# Fitting a helical minibinder to a cofactor biosynthesis protein

A surface made mostly of loops poses an awkward chemical problem when it mixes greasy side chains with charges of both signs. A partner must cover the nonpolar patches while giving nearby polar groups either a counterpart or access to water. The target here, a bacterial dinitrogenase iron-molybdenum cofactor biosynthesis protein, presented such a surface to a 94-residue minibinder. All the structures and binding outcomes described were computed, and none was measured.

Target sequence: MKPKILIPLYGSQVAPRFDLSTEVIVVNLGETLPGKREKILVLPHASPDELCRLILTEKVDVVICGGIEEEYFQYLSWKRVQVIDSVIGSSKSAIQHYRNGKLLAGAILPANTID

Starting binder sequence: NEEEEIEEIKEELEEVIKFIKILIKLLEKLLKRMEKAGDEEEKPIYEFIKILVKEAKEFLKEEVEPKEYKKKLKRAQIYLKLMIAILKAYLKNQ

The binder met the target with its second and third helices. Each variant carried one or two substitutions in the binder and was compared with the running best, which was initially the starting design.

## Around the target's Pro16 and Arg17

By the model's reckoning, the p.Tyr79Asp variant was a weaker binder than the running best. On the binder's third helix, Tyr79 had lain against the target's Arg17 and hydrogen-bonded to it. Aspartate kept contact and formed a salt bridge, but an exposed ion pair competes with water, and this one probably could not make up for the lost ring.

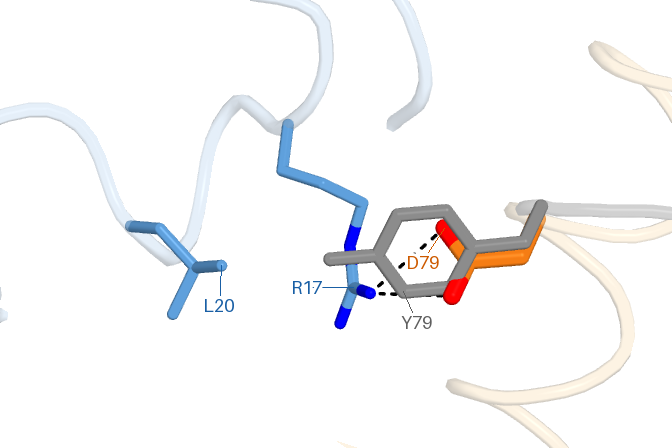
The p.Tyr79Asp substitution near the target's Arg17 and Leu20, with the old side chain in gray, the new one in orange and target residues in blue. In every panel, a dashed line is a polar contact in that particular model; only those that persist from model to model count as bonds in the text.

The binder bearing p.Glu55Gln outperformed the running best in the predictions. Glu55, on the binder's second helix, had touched the target's Tyr10 and Pro16, whereas glutamine touched only Pro16. The contacts did not explain the gain, though a neutral amide may be easier than a carboxylate to place against a nonpolar ring. Gln55 was carried forward.

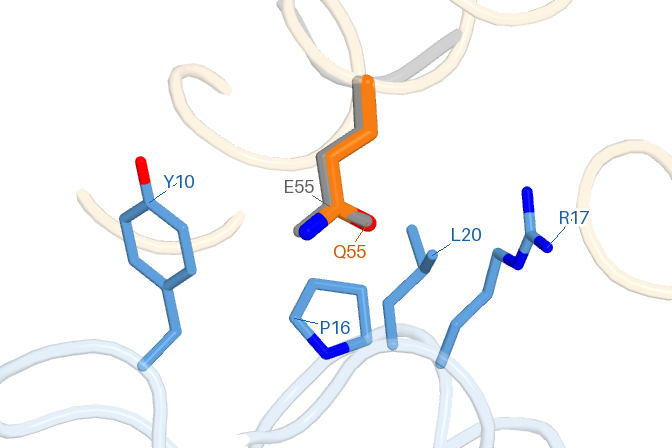
The p.Glu55Gln substitution with the target's Tyr10, Pro16, Arg17 and Leu20.

## The target's strand from Asp85 to Ser90 and its neighbors

Our model estimated that p.Pro44Val together with p.Lys81Arg diminished binding. On the binder's second helix, valine traded proline's contact with the target's Ala111 for Ser90 and Pro110, and the neighboring Ile45 lost its hydrophobic contacts. On the third, Lys81 had made a salt bridge to the target's Asp85 and a hydrogen bond to Ser86, while arginine, despite having the same charge, found no lasting partner. Either substitution could have been responsible.

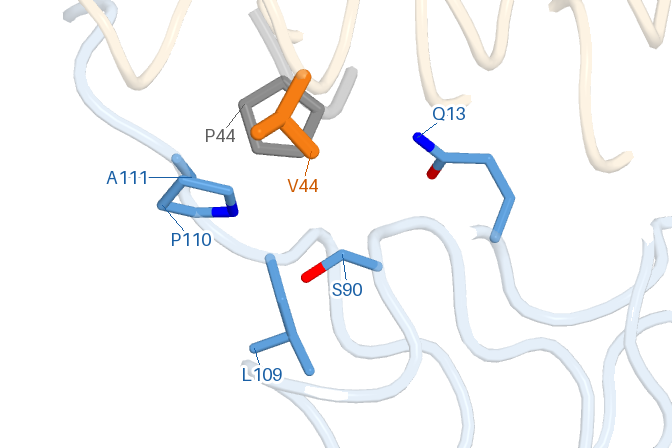
The p.Pro44Val substitution with the target's Gln13, Ser90, Leu109, Pro110 and Ala111.

Under p.Leu82Asn, the modelled interface became much weaker. Leu82, on the binder's third helix, had nestled against the target's Pro16, Ser86 and Ile88, and the variant could not be placed reliably on the target. Asparagine is close to leucine in size, but its amide needs hydrogen bonds that this largely nonpolar spot probably could not supply.

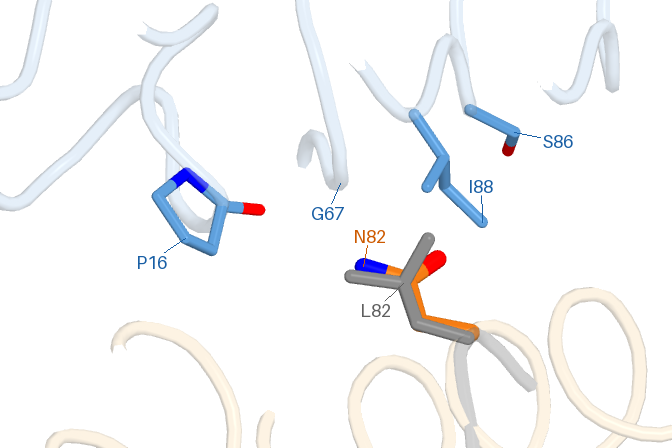
The p.Leu82Asn variant overlaid on the earlier design's pose, with the target's Pro16, Gly67, Ser86 and Ile88.

From the calculations, it seemed that p.Leu82Ser left affinity for the target far lower. Again no dependable binding arrangement emerged. Serine is both small and polar, so it would be expected to leave much of leucine's space beside the target's Pro16 and Ile88 empty.

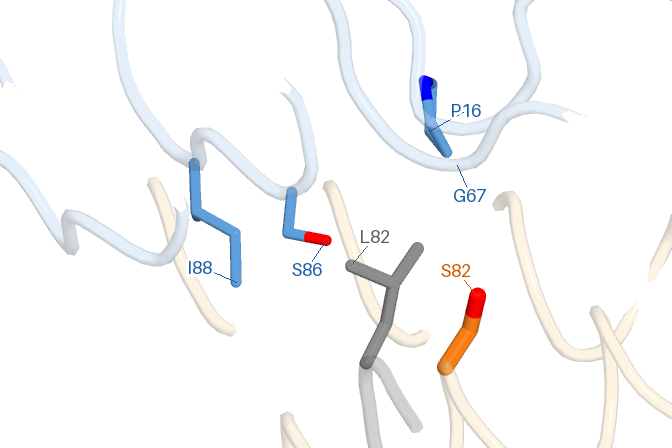
The p.Leu82Ser substitution with the target's Pro16, Gly67, Ser86 and Ile88.

The variant combining p.Glu47Gln and p.Phe48Met was, by the model's reckoning, a much weaker binder than the running best. On the binder's second helix, Glu47 had touched the target's Gln13, and Phe48 had spanned its Pro16 and Ile88. The new complex was too uncertain to interpret. Flexible methionine may be a poor stand-in for a flat ring, but this variant could not separate the two substitutions.

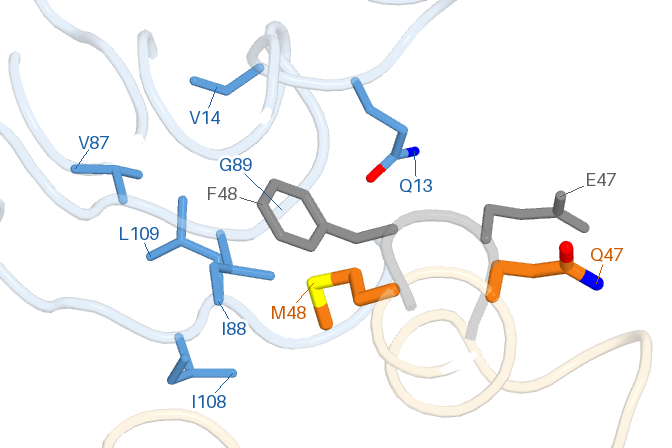
The p.Phe48Met and p.Glu47Gln substitutions with target residues including Gln13, Val14, Ile88 and Gly89.

## The rim near the target's Tyr10 and Glu69

The binder bearing p.Gln55Val was predicted to underperform the running best. Valine touched the target's Tyr10 in place of Pro16, and the binder's Ile45 slipped away from the target's Ile88. Removing charge was evidently not all that mattered at position 55. Valine is shorter than glutamine, and its branch near the backbone suits a helix less well.

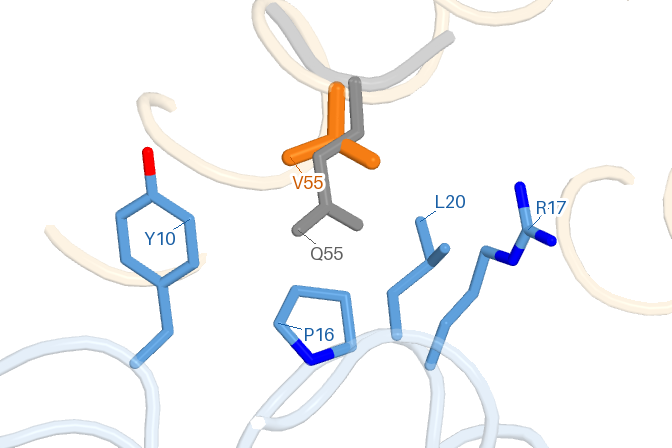
The p.Gln55Val substitution with the target's Tyr10, Pro16, Arg17 and Leu20.

Our model estimated that p.Arg75Ile boosted binding. Arg75, on the binder's third helix, had formed salt bridges with the target's Asp19 and Glu69, but it also sat close to the positive Arg17. Isoleucine rested against Arg17 and Glu69, and the binder's Lys71 took over the pairing with Glu69. Relief from repulsion plausibly outweighed the losses, which included the binder's Ile45 leaving the target's Ile88 and its Leu82 leaving Pro16. Ile75 joined Gln55 in the running best.

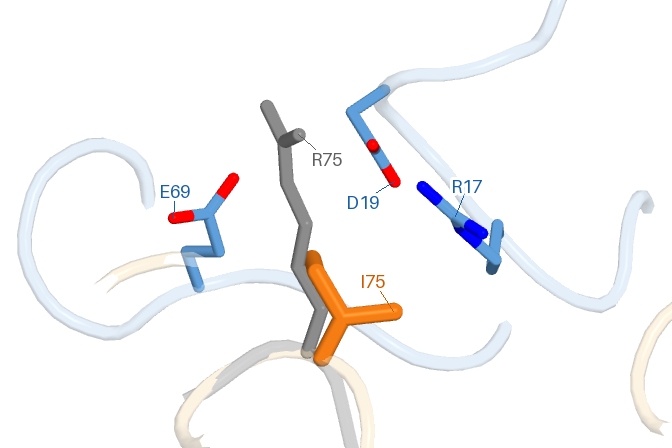
The p.Arg75Ile substitution with the target's Arg17, Asp19 and Glu69.

Under p.Lys71Glu and p.Tyr79Phe together, the computed interface became neither appreciably stronger nor weaker. The binder's new Glu71 gave up the salt bridge and faced like charges in the target's Glu69 and Glu71. Its Phe79 still lay against the target's Arg17, without tyrosine's hydrogen bond. Neither polar interaction appeared essential, although opposing effects could have cancelled. The pair was not kept.

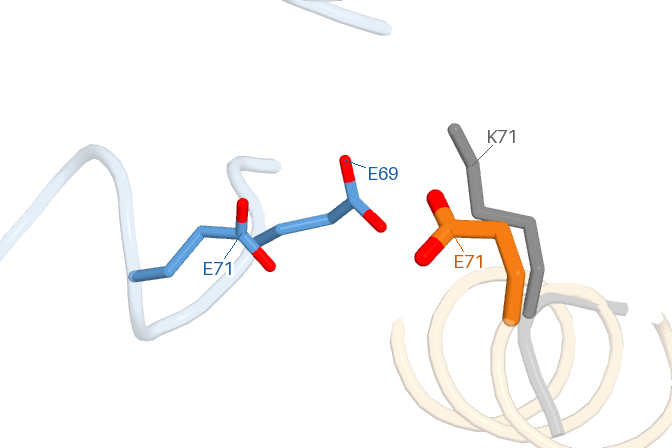
The p.Lys71Glu substitution with the target's Glu69 and Glu71.

## The target's Ile88 and the loop around Leu109

In the predictions, p.Phe48Leu seemed to leave affinity far lower. The binder's phenylalanine had bridged the target's Pro16 and Ile88, and with leucine the model settled on no trustworthy complex. Because leucine is also hydrophobic, the result suggested that the ring's shape and reach mattered.

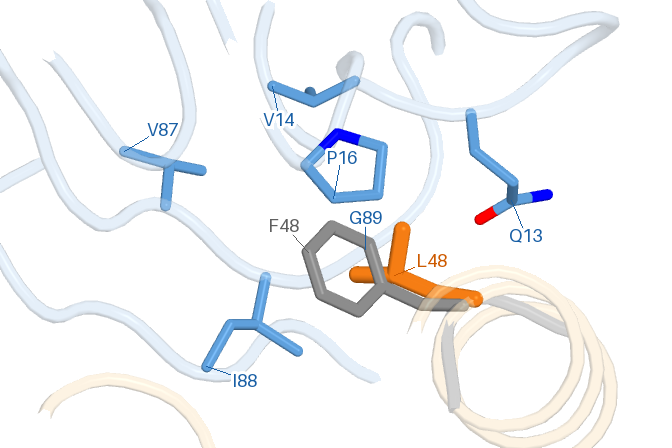
The p.Phe48Leu variant overlaid on the earlier design's pose, with target residues including Gln13, Pro16 and Ile88.

By the model's reckoning, the variant with p.Glu41Lys and p.Ile45Leu was a weaker binder than the running best. The binder's residue 41 kept its hydrogen bond to the target's Ala111, as suits a bond between backbones, but lost contact with Asn112. Its Leu45 reached the target's Ile108 and no longer Leu109. The looser fit along this loop may have accounted for the decline, though neither substitution was tested alone.

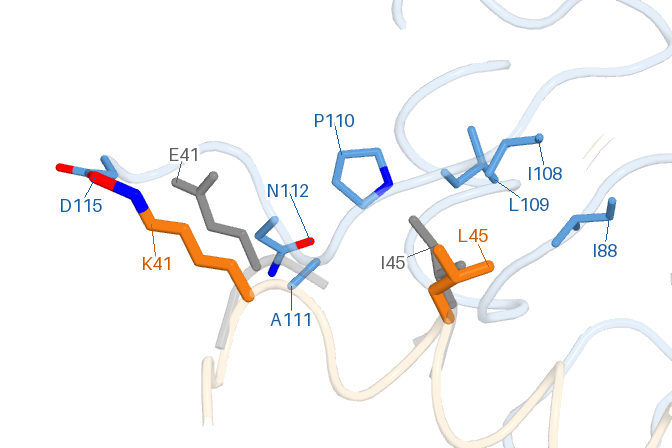
The p.Glu41Lys and p.Ile45Leu substitutions with target residues including Ile108, Leu109, Ala111 and Asn112.

The binder bearing p.Phe48Thr underperformed the running best in the model. Threonine kept contact with the target's Ile88 and added a hydrogen bond to Gln13, but let go of Pro16. That new bond may explain why the decline was milder than with leucine, although neither residue matched the aromatic ring.

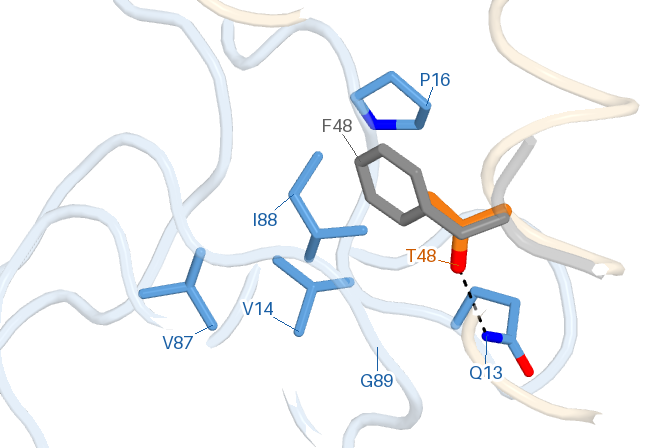
The p.Phe48Thr substitution with target residues including Gln13, Pro16 and Ile88.

Our model estimated that p.Leu82Val sharply diminished binding. Leucine had touched the target's Ser86 and Ile88, whereas valine reached only Ile88. The binder's Lys81 also lost its hydrogen bond to the target's Ser86, and its Ile75 parted from Arg17. Together with the asparagine and serine variants, this suggested that position 82 needed leucine's length as well as its nonpolar character.

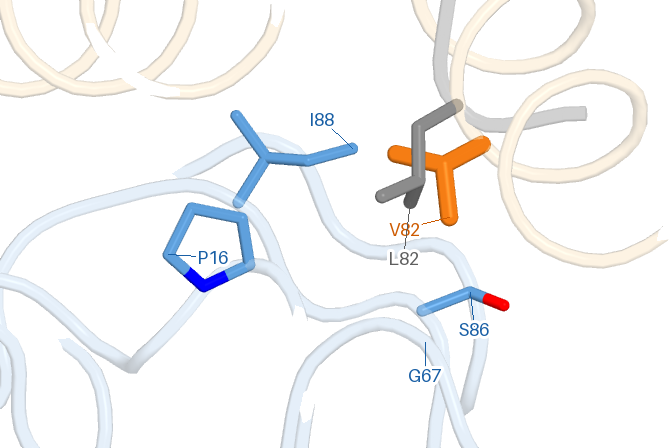
The p.Leu82Val substitution with the target's Pro16, Gly67, Ser86 and Ile88.

## The target's loop from Tyr10 to Arg17

Under p.Tyr79Gln, the predicted interface became much weaker. Glutamine only grazed the target's Arg17, and the binder's Lys71 lost its salt bridge with the target's Glu69. Tyrosine and phenylalanine could each offer arginine a broad aromatic face, and aspartate at least offered an opposite charge. Glutamine had neither, which may be why it fared so poorly.

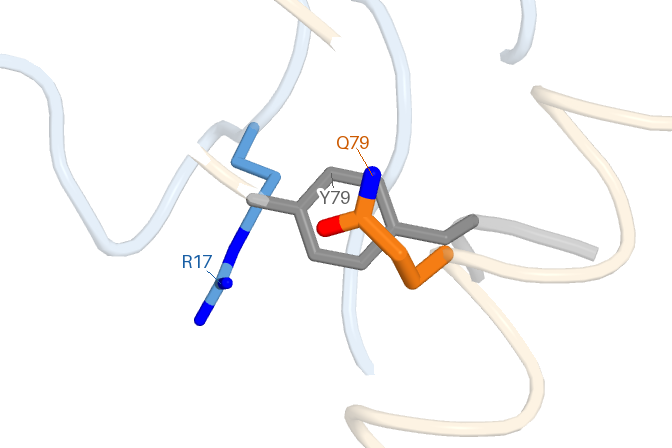
The p.Tyr79Gln substitution with the target's Arg17.

It appeared from the modelling that p.Ile51Leu left affinity far lower. Ile51, on the binder's second helix, had fitted against the target's Tyr10, Gln13 and Pro16, and leucine missed Gln13. The binder's Glu47 also lost Gln13, and its Lys81 lost the bond to the target's Ser86, although Pro44 gained a backbone hydrogen bond to Gln13. Moving a single branch point may have changed how the whole binder sat.

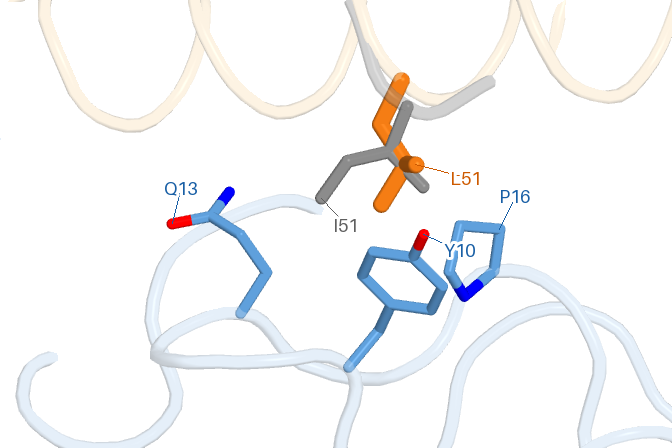
The p.Ile51Leu substitution with the target's Tyr10, Gln13 and Pro16.

The p.Gln55Asp variant was computed to be a much weaker binder than the running best. Glutamine had reached the target's Pro16, but aspartate made no persistent contact, and the binder's Glu47 and Ile51 both came away from the target's Gln13. Aspartate combined the likely drawbacks of glutamate and valine at this position, being both charged and short.

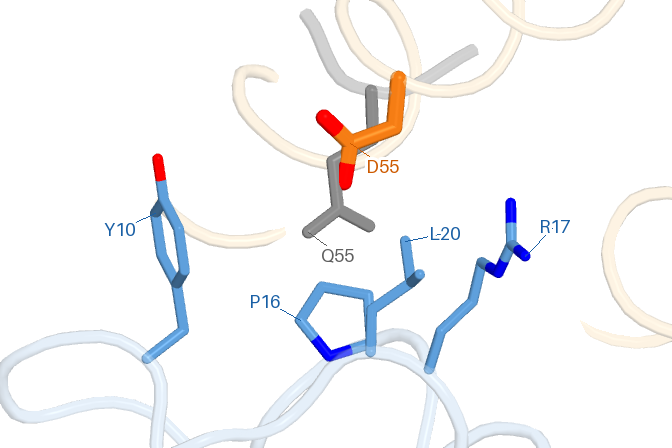
The p.Gln55Asp substitution with the target's Tyr10, Pro16, Arg17 and Leu20.

## The target's Ser86, Ile88 and Ile108

The binder bearing p.Leu82Lys was predicted to fall far below the running best. Where leucine had met the target's Ser86 and Ile88, lysine yielded no credible arrangement of the complex. It has ample length, but pushing its charged tip into a largely nonpolar spot would probably be costly.

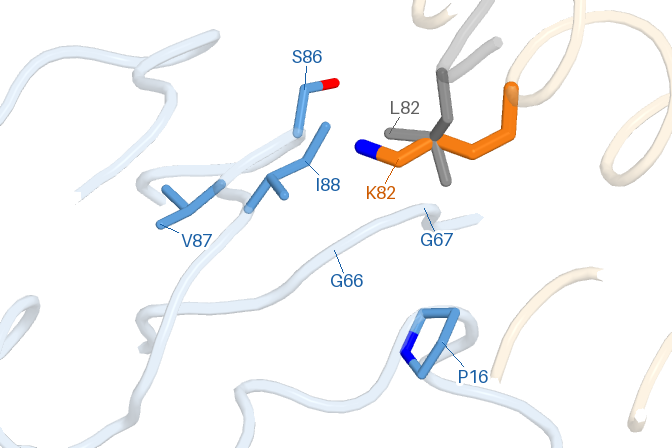
The p.Leu82Lys substitution with target residues including Pro16, Gly67, Ser86 and Ile88.

Our model estimated that p.Gln55Ala with p.Ile86Tyr greatly diminished binding. The binder's Gln55 had touched the target's Pro16, and its Ile86, on the third helix, had leaned on the target's Ile88. The variant's position on the target was unresolved. Alanine may have been too short, tyrosine too bulky, or both.

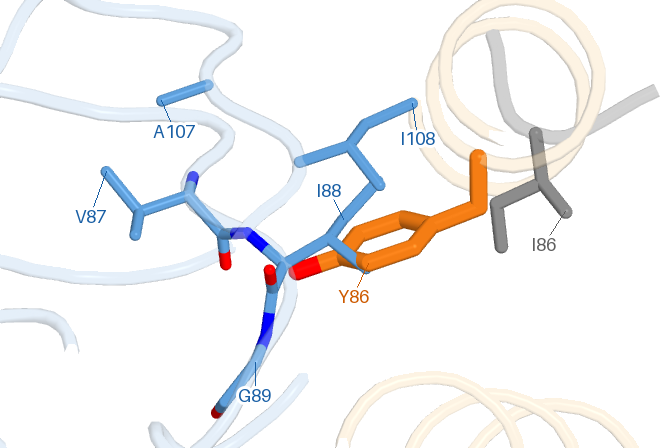
The p.Ile86Tyr substitution in the variant overlaid on the earlier design's pose, with target residues including Val87, Ile88 and Ile108.

Under p.Glu12Lys and p.Ala89Trp, the modelled interface became stronger. The binder's residue 12, on its first helix, had no regular contact with the target before or after. On the third helix, Ala89 had only brushed the target's Ile108, whereas tryptophan rested against it. The binder's Pro44 also gained a backbone hydrogen bond to the target's Gln13, while its Glu41 left Asn112. Added nonpolar coverage was a plausible cause, but an indirect effect of the charge reversal could not be excluded. Both substitutions were kept.

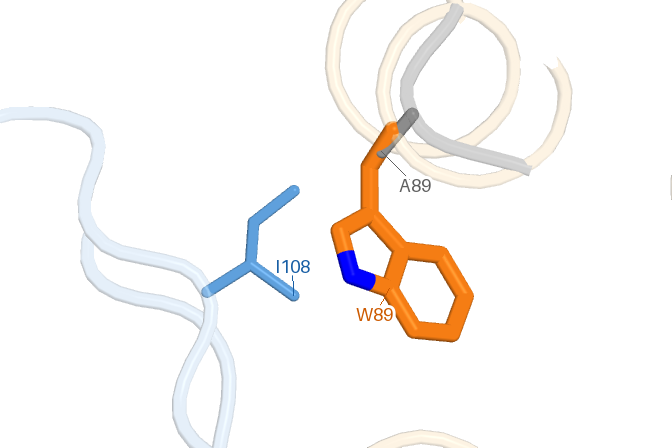
The p.Ala89Trp substitution with the target's Ile108.

## What this target wants from a binder

The best design overall carried p.Glu12Lys, p.Glu55Gln, p.Arg75Ile and p.Ala89Trp. It was predicted to bind far better than the starting design, and its interface was modelled with confidence.

Final binder sequence: NEEEEIEEIKEKLEEVIKFIKILIKLLEKLLKRMEKAGDEEEKPIYEFIKILVKQAKEFLKEEVEPKEYKKKLKIAQIYLKLMIAILKWYLKNQ

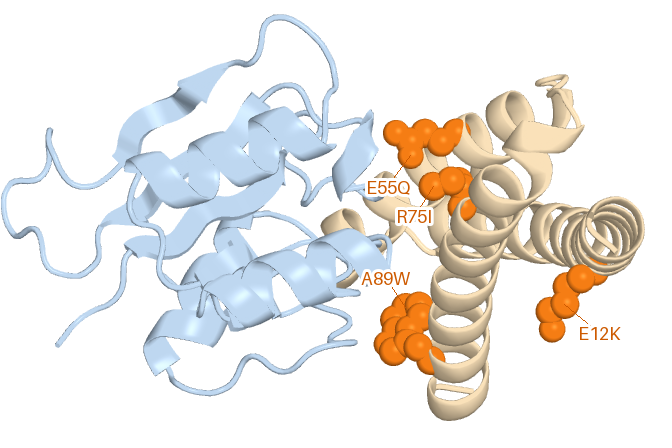
The whole final complex, with the target in pale blue, the binder in pale orange and side chains that differ from the start as orange spheres.

The predictions favored a closely fitted nonpolar center. It was built from the binder's aromatic Phe48 across the target's Pro16 and Ile88, its Leu82 against Ser86 and Ile88, and its Ile51 against Tyr10, Gln13 and Pro16. Even conservative replacements at these positions fared badly, and so did polar or charged ones at position 82.

Around that center, the predictions favored a long, neutral side chain at binder position 55, an aromatic ring at 79 against the target's Arg17, and isoleucine over arginine at 75. Tryptophan at binder position 89, covering the target's Ile108, was favored only in company with Lys12. The binder's Pro44, Ile45, Lys81 and Ile86 looked worth retaining, although each was changed only as part of a pair, and its Ile78, against the target's Gly67 to Glu69, was never varied.

The predictions argued against shortening the central side chains, putting an acid at binder position 55, or placing a positive charge beside the target's Arg17. On this surface, they generally favored a well-fitted side chain over an extra salt bridge.